Designing a minibinder for ribosomal protein uS15

The target is bacterial uS15, a protein of the small ribosomal subunit.

Target sequence: MVMTAAQKSQVIEEHKKHEGDTGSPEVQVALLTARIEYLTGHFKTHTKDYHSRTGLLKLVGQRRKLLNYLKKVDVQRYRDLIAKLGIRK

The site is mostly helical, with nonpolar F43, L56, L57 and V60 amid basic K44, R53, R64, K65 and R88.

Starting binder, 69 residues: SEEEAVQAIKAGLTPPMREAFDVYVMGARIIRKLRAKYPDDDEDGEEIIEDVRDIFADIFRDGLRRALQ

The predicted pose of the binder on its target:
């Protein structure tokens, strides 16, 4: 379940806060969301792929912790990000 | 036992409904494990559980929609 370099670059370009930003909470959450969406779609046709299940759960936990960090440091950035990505408030 | 009840229910389902039911059971078991992992007062834990529930609900609804076509 590995994103291609092109997929990563597109996500980074869409969410970076400035040129050279590859590690902000927004970029990290967006990359996790892309992986989660890919794995979710995979599960709709491969419901017994237990290895992908474990990976999906880890990504969801990682994303929520980053979102809650962003919420604590800048609630407006948090609100903008979850609206952009369609993530539960 | 829980496994006996699960198999009894599945015996009355069509194959696509069995797949949807398997997703439901798997999601419920995952949620149970996550609740044991996180204390009731852990705000991050509750939000993670809800995010996971949403994902498996989406997968389940998709399977159910396809089974009813």

The binder meets the site with its second and third helices. Structures and binding outcomes alike are computer predictions, not measurements. Each trial mutates the running best, initially this starting design.

Q: Does D54->F + D58->P + D62->S make this a better binder?

A: No, a far worse one is predicted. In the third helix, F54 trades a salt bridge with target R88 for packing on I87 and R88, while P58 and S62 let go of target K44. The binder shifts, and proline may distort the helix.

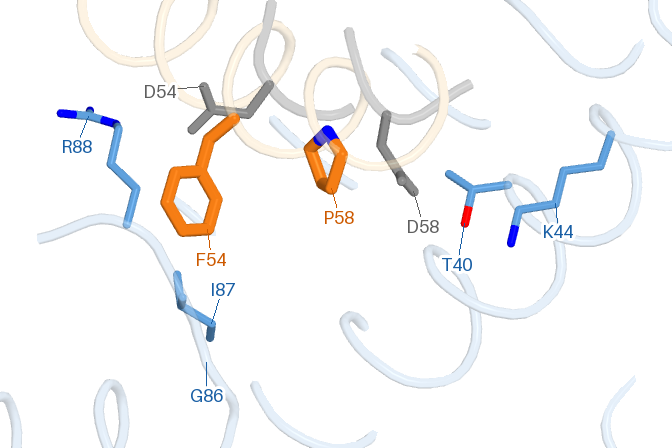
D54->F and D58->P near target K44, I87 and R88, with old side chains gray, new ones orange and target residues blue. The close-ups each come from a single predicted structure, whose polar contacts are dashed; the text follows the consensus of the predictions, so the two can differ.

Q: What's the likely effect of E47->Q + E50->K + D51->Y?

A: Likely a large loss in binding. These third-helix acids met target R64, N68 and R88, with D51 forming a salt bridge to R64. No reliable placement emerges, plausibly because a basic patch loses its negative partners.

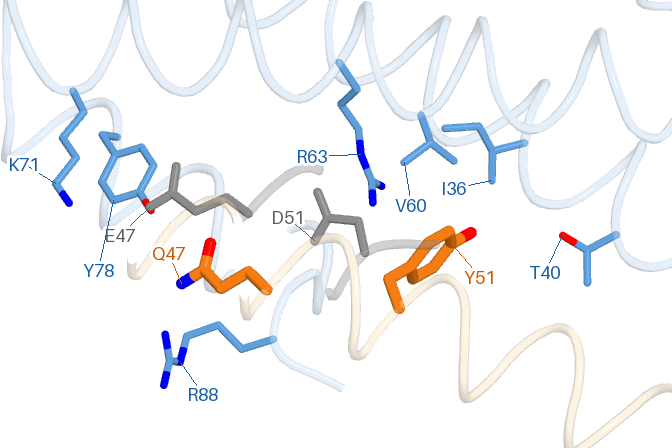
D51->Y and E47->Q near target V60, R63 and R88.

Q: Could you check whether E50->D + D51->L + I55->A gives the target a stronger partner?

A: No, a far weaker one is predicted, with no dependable docking. Leucine cannot keep the salt bridge to target R64, and alanine offers little to replace I55 against target L56.

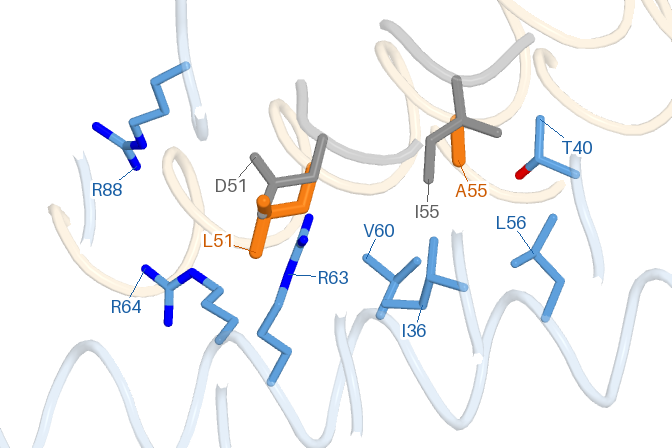
D51->L and I55->A near target L56, V60 and R64.

Q: How does D22->E + E47->Y + D58->Y affect recognition of the target?

A: Predicted recognition suffers. Second-helix position 22 still just grazes target K48. The tyrosines pack on the target, but the hydrogen bond from 47 to N68 and the salt bridge from 58 to K44 go. Binder D62 picks up a K44 bridge, apparently without compensating.

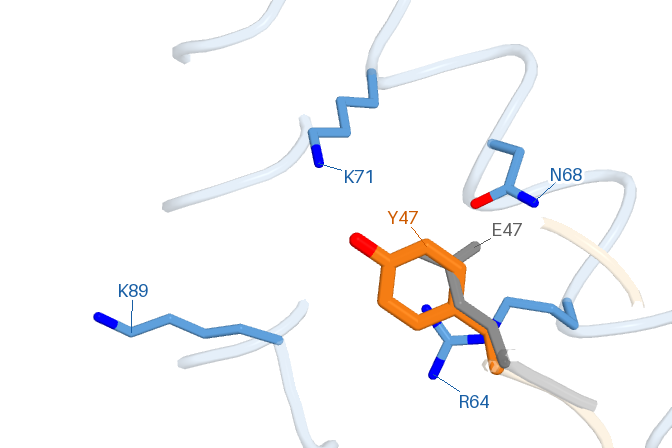
E47->Y near target R64, N68 and K89.

Q: Does E50->K + V52->Q + I55->V reduce affinity?

A: Yes, predicted affinity falls. Q52 adds a hydrogen bond to target L57's backbone, and V55 still meets L56. But polar glutamine now sits against nonpolar L57 and V60, and K50 puts positive charge beside target R88; either could be costly.

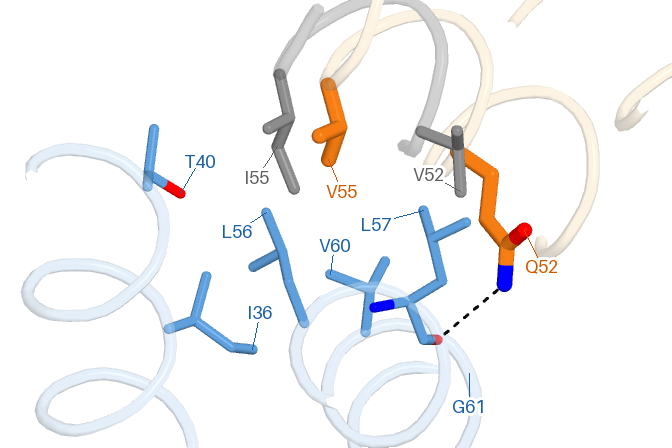
V52->Q and I55->V near target L56, L57 and V60.

Q: Does D44->T + E47->D + I59->D improve the binder?

A: No, it is predicted to be far worse, with no settled position. Binder D44 and E47 hydrogen-bonded to target N68. I59 lay against target T40, F43 and K44, where aspartate would probably bury a charge.

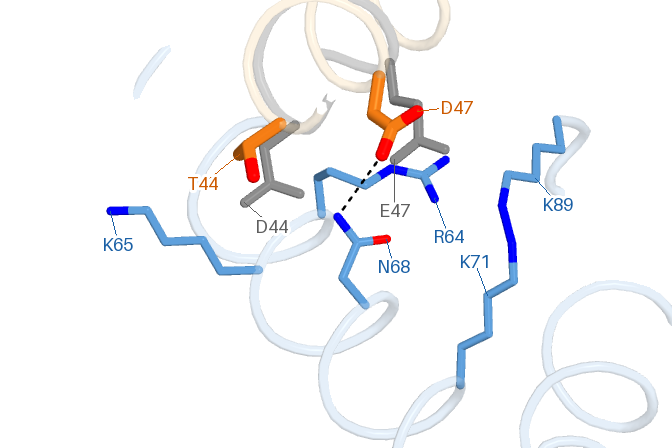
E47->D and D44->T near target R64, K65 and N68.

Q: What should we expect from D44->N + E47->W + D58->W?

A: Likely a large loss in binding, and no trustworthy complex forms. Acids that met target N68, R64 and K44 all become neutral, and the bulky tryptophans may fit poorly.

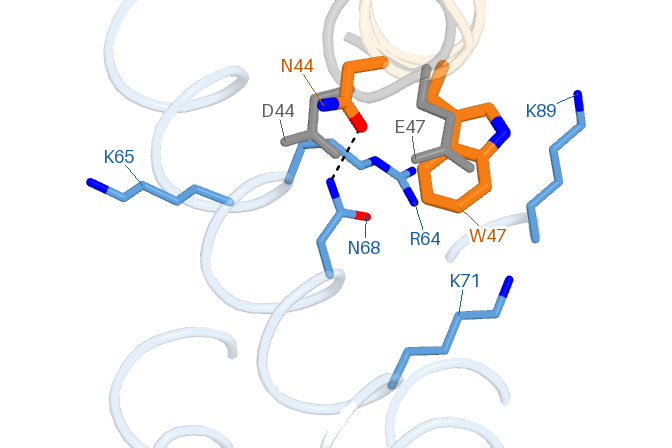
E47->W and D44->N near target R64, K65 and N68.

Q: Does D51->P + D54->E + D58->E give the target a stronger partner?

A: No, a far weaker one is expected, without a clear docking. The glutamates keep the charges that paired with target R88 and K44. Proline is the natural suspect, removing the R64 salt bridge and a backbone hydrogen-bond donor mid-helix.

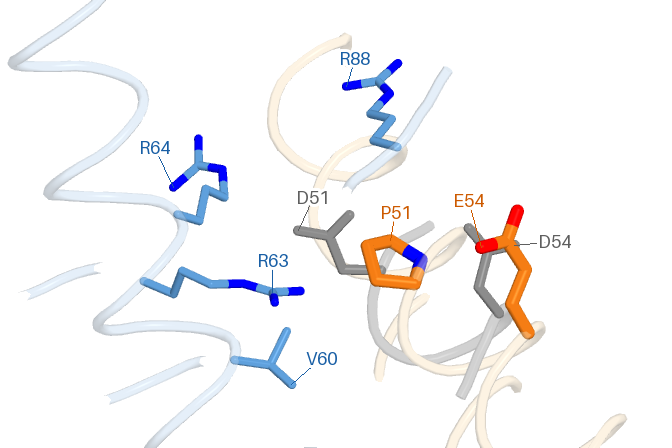
D51->P and D54->E near target R64 and R88.

Q: What does D51->Y + F56->L + D62->V do to recognition?

A: Predicted recognition suffers greatly, leaving the placement uncertain. F56 only brushed target R53 and L57, and D62 rested on K44, so losing D51's salt bridge to R64 may matter more.

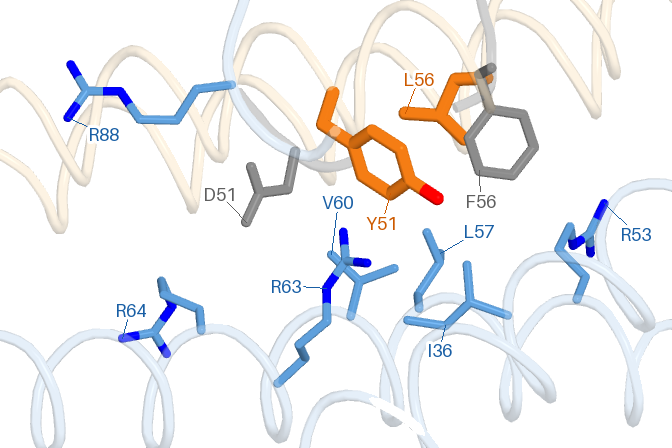
D51->Y and F56->L near target R53, L57 and R64.

Q: Does D44->E + E47->L + D58->E lower affinity?

A: No, predicted affinity stays about level, and the running best stands. The longer E44 adds a salt bridge to target K65, and E58 packs on K44 while keeping its bridge. L47 retains contact with target R64 but loses the N68 hydrogen bond, so gains and losses may cancel.

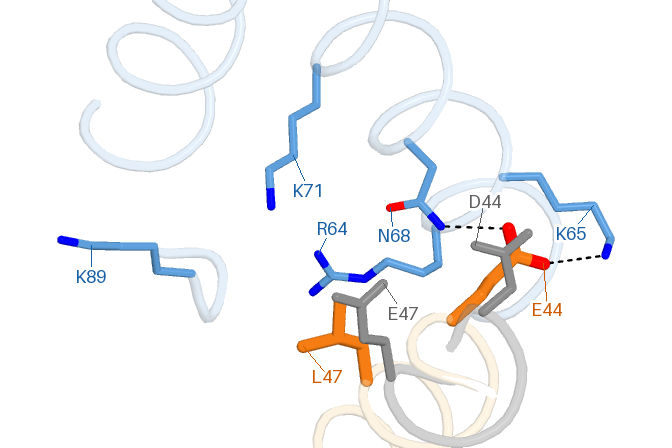
D44->E and E47->L near target R64, K65 and N68.

Q: Does E47->W + D51->W + D62->W make a better binder?

A: No, the prediction is far worse, with no convincing arrangement. Large neutral rings replace acids beside target R64 and K44, probably sacrificing both fit and charge attraction.

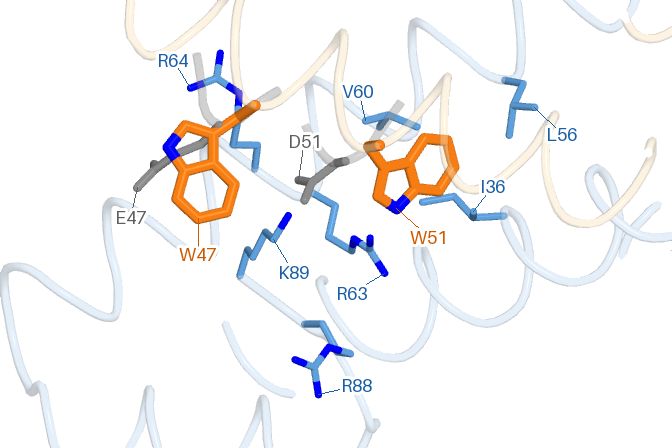
E47->W and D51->W near target V60, R64 and R88.

Q: What's the likely effect of D51->E + D54->W + I59->K?

A: Likely a large loss in binding, with no reliable docking. Position 51 stays acidic, but tryptophan cannot form a salt bridge with target R88, and K59 brings positive charge toward target F43 and K44.

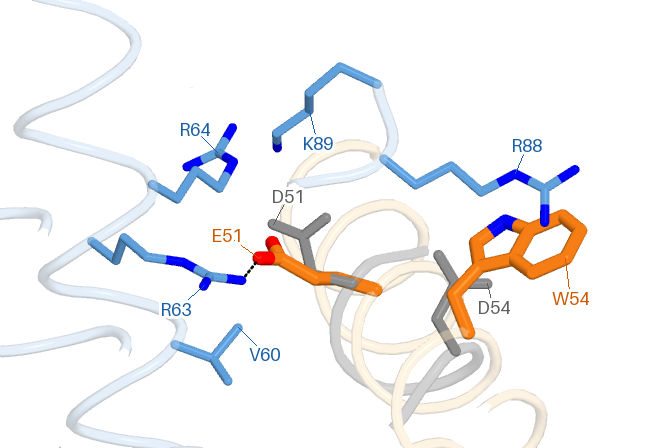
D51->E and D54->W near target R64 and R88.

Q: Could you check whether D44->E + F56->W + D58->E makes a stronger partner?

A: Yes, a stronger one is predicted, and it becomes the running best. E44 adds a salt bridge to target K65 while holding N68, and E58 packs along K44 with its bridge intact. The larger W56 rests on target R53 and L56, whereas phenylalanine only skimmed the surface. Both glutamates also appeared in the even result with E47->L, so adding tryptophan, keeping E47, or both may make the difference.

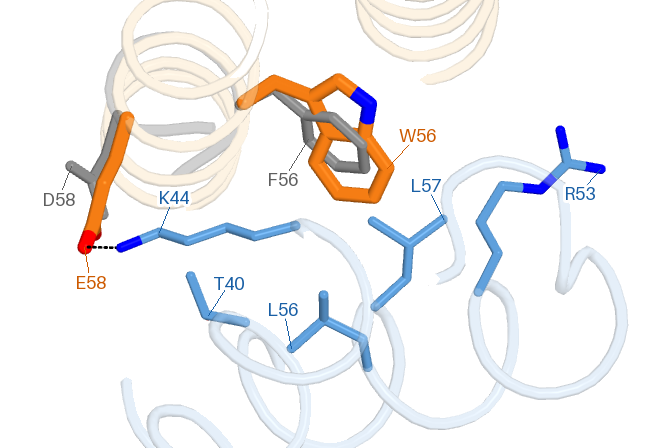
F56->W and D58->E near target K44, R53 and L56.

Q: How does E44->D + E47->K + R66->K affect recognition?

A: Predicted recognition suffers. The shorter D44 loses target K65, while K47 loses N68 and sets like charge against R64. Near the third helix's end, K66 gives up arginine's hydrogen bond to the target K44 backbone.

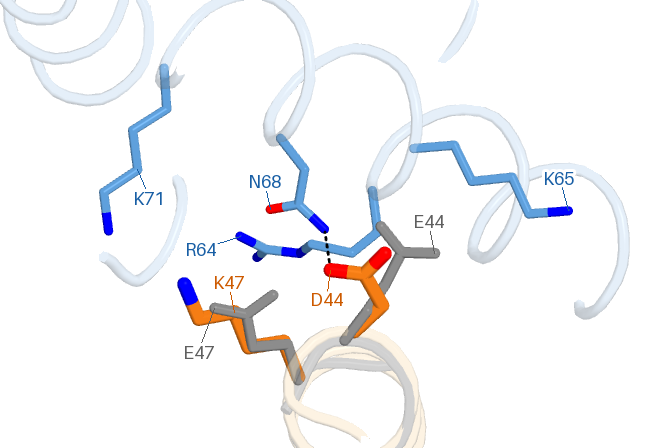
E47->K and E44->D near target R64, K65 and N68.

Q: Does G12->L + D62->T + G63->V reduce affinity?

A: No, predicted affinity rises, making this the running best. L12, in the first helix, makes no lasting target contact, T62 rests on target K44 as aspartate did, and V63 only grazes K44 and T47. Binder E19 gains contact with T47, while I55 leaves L56. These contacts explain little; replacing flexible glycines may steady the helices.

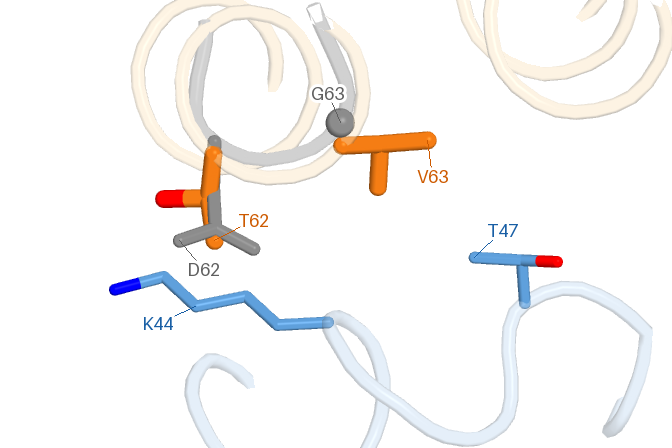
D62->T and G63->V near target K44 and T47.

Q: Does E44->Q + E47->L + D51->N improve the binder?

A: No, it is predicted to be far worse and finds no settled position. The amides resemble the acids in shape, suggesting that negative charge matters opposite target K65 and R64, though L47 also forfeits the N68 hydrogen bond.

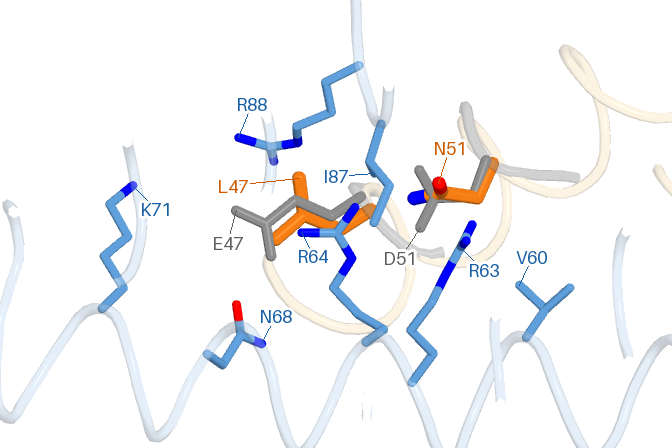
D51->N and E47->L near target V60, R64 and N68.

Q: What should we expect from E44->R + D54->S + E58->F?

A: Likely a large loss in binding, with no credible complex. The acids paired with target K65, R88 and K44 all go, and R44 may repel K65.

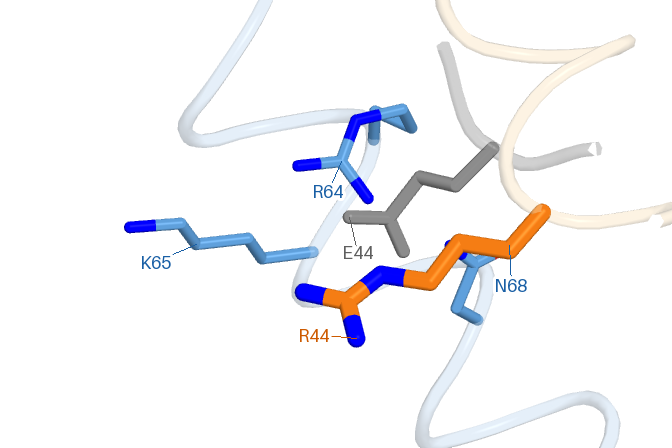
E44->R near target R64, K65 and N68.

Q: Does E44->M + I59->R + R66->L give the target a stronger partner?

A: No, a far weaker one is predicted, with uncertain placement. Methionine cannot form the salt bridge to target K65, nor leucine the hydrogen bond to K44's backbone. R59 puts charge where isoleucine packed on target F43.

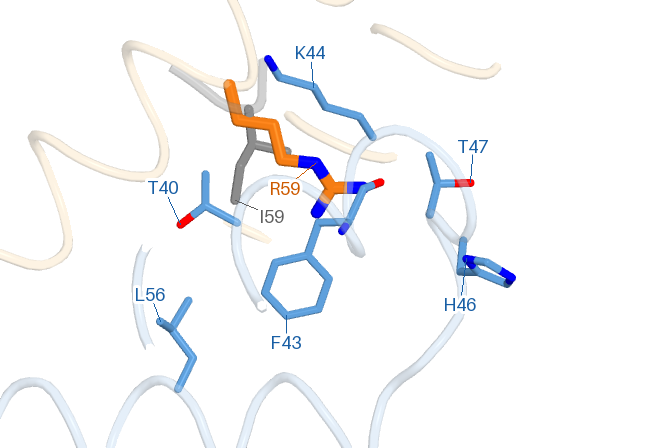
I59->R near target T40, F43 and K44.

Q: What does E19->G + M26->Y + E58->V do to recognition?

A: Predicted recognition suffers. In the second helix, G19 loses target T47, and Y26 trades target F43 for Y50 and a hydrogen bond to R53. V58 loses the K44 salt bridge, and binder W56 slips off R53. The losses seem to outweigh the new contacts.

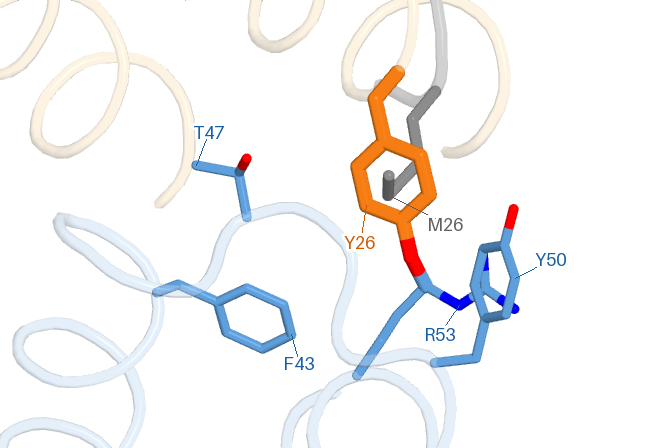
M26->Y near target F43, Y50 and R53.

The overall best carries G12->L + D44->E + F56->W + D58->E + D62->T + G63->V. It is predicted to bind far better than the start, through a confidently modelled interface.

Final binder: SEEEAVQAIKALLTPPMREAFDVYVMGARIIRKLRAKYPDDDEEGEEIIEDVRDIWAEIFRTVLRRALQ

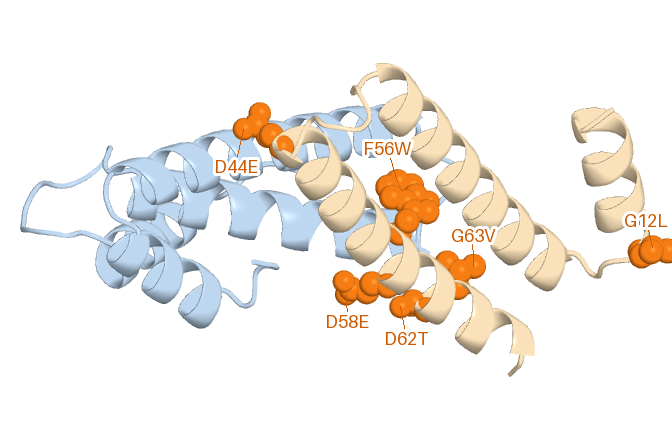
The final complex, with target pale blue, binder pale orange and side chains that differ from the start as orange spheres.

The predictions favor an acidic third helix: binder E44 with target K65 and N68, E47 with R64 and N68, D51 with R64, E50 and D54 with R88, and E58 with K44. Beside these, they favor nonpolar packing: binder M26 and W56 on target F43 and R53, I30 and V52 on L57, I48 on G61 and R64, and I55 and I59 on T40. Binder E19 and R66 add hydrogen bonds to target T47 and the K44 backbone.

Because mutations came in groups, single-position lessons remain inferences. The predictions argue against prolines in the third helix, charge at binder position 59, and stripping or reversing the salt-bridging acids. Every variant that changes D51 fares far worse in the models, making it an especially prudent residue to keep.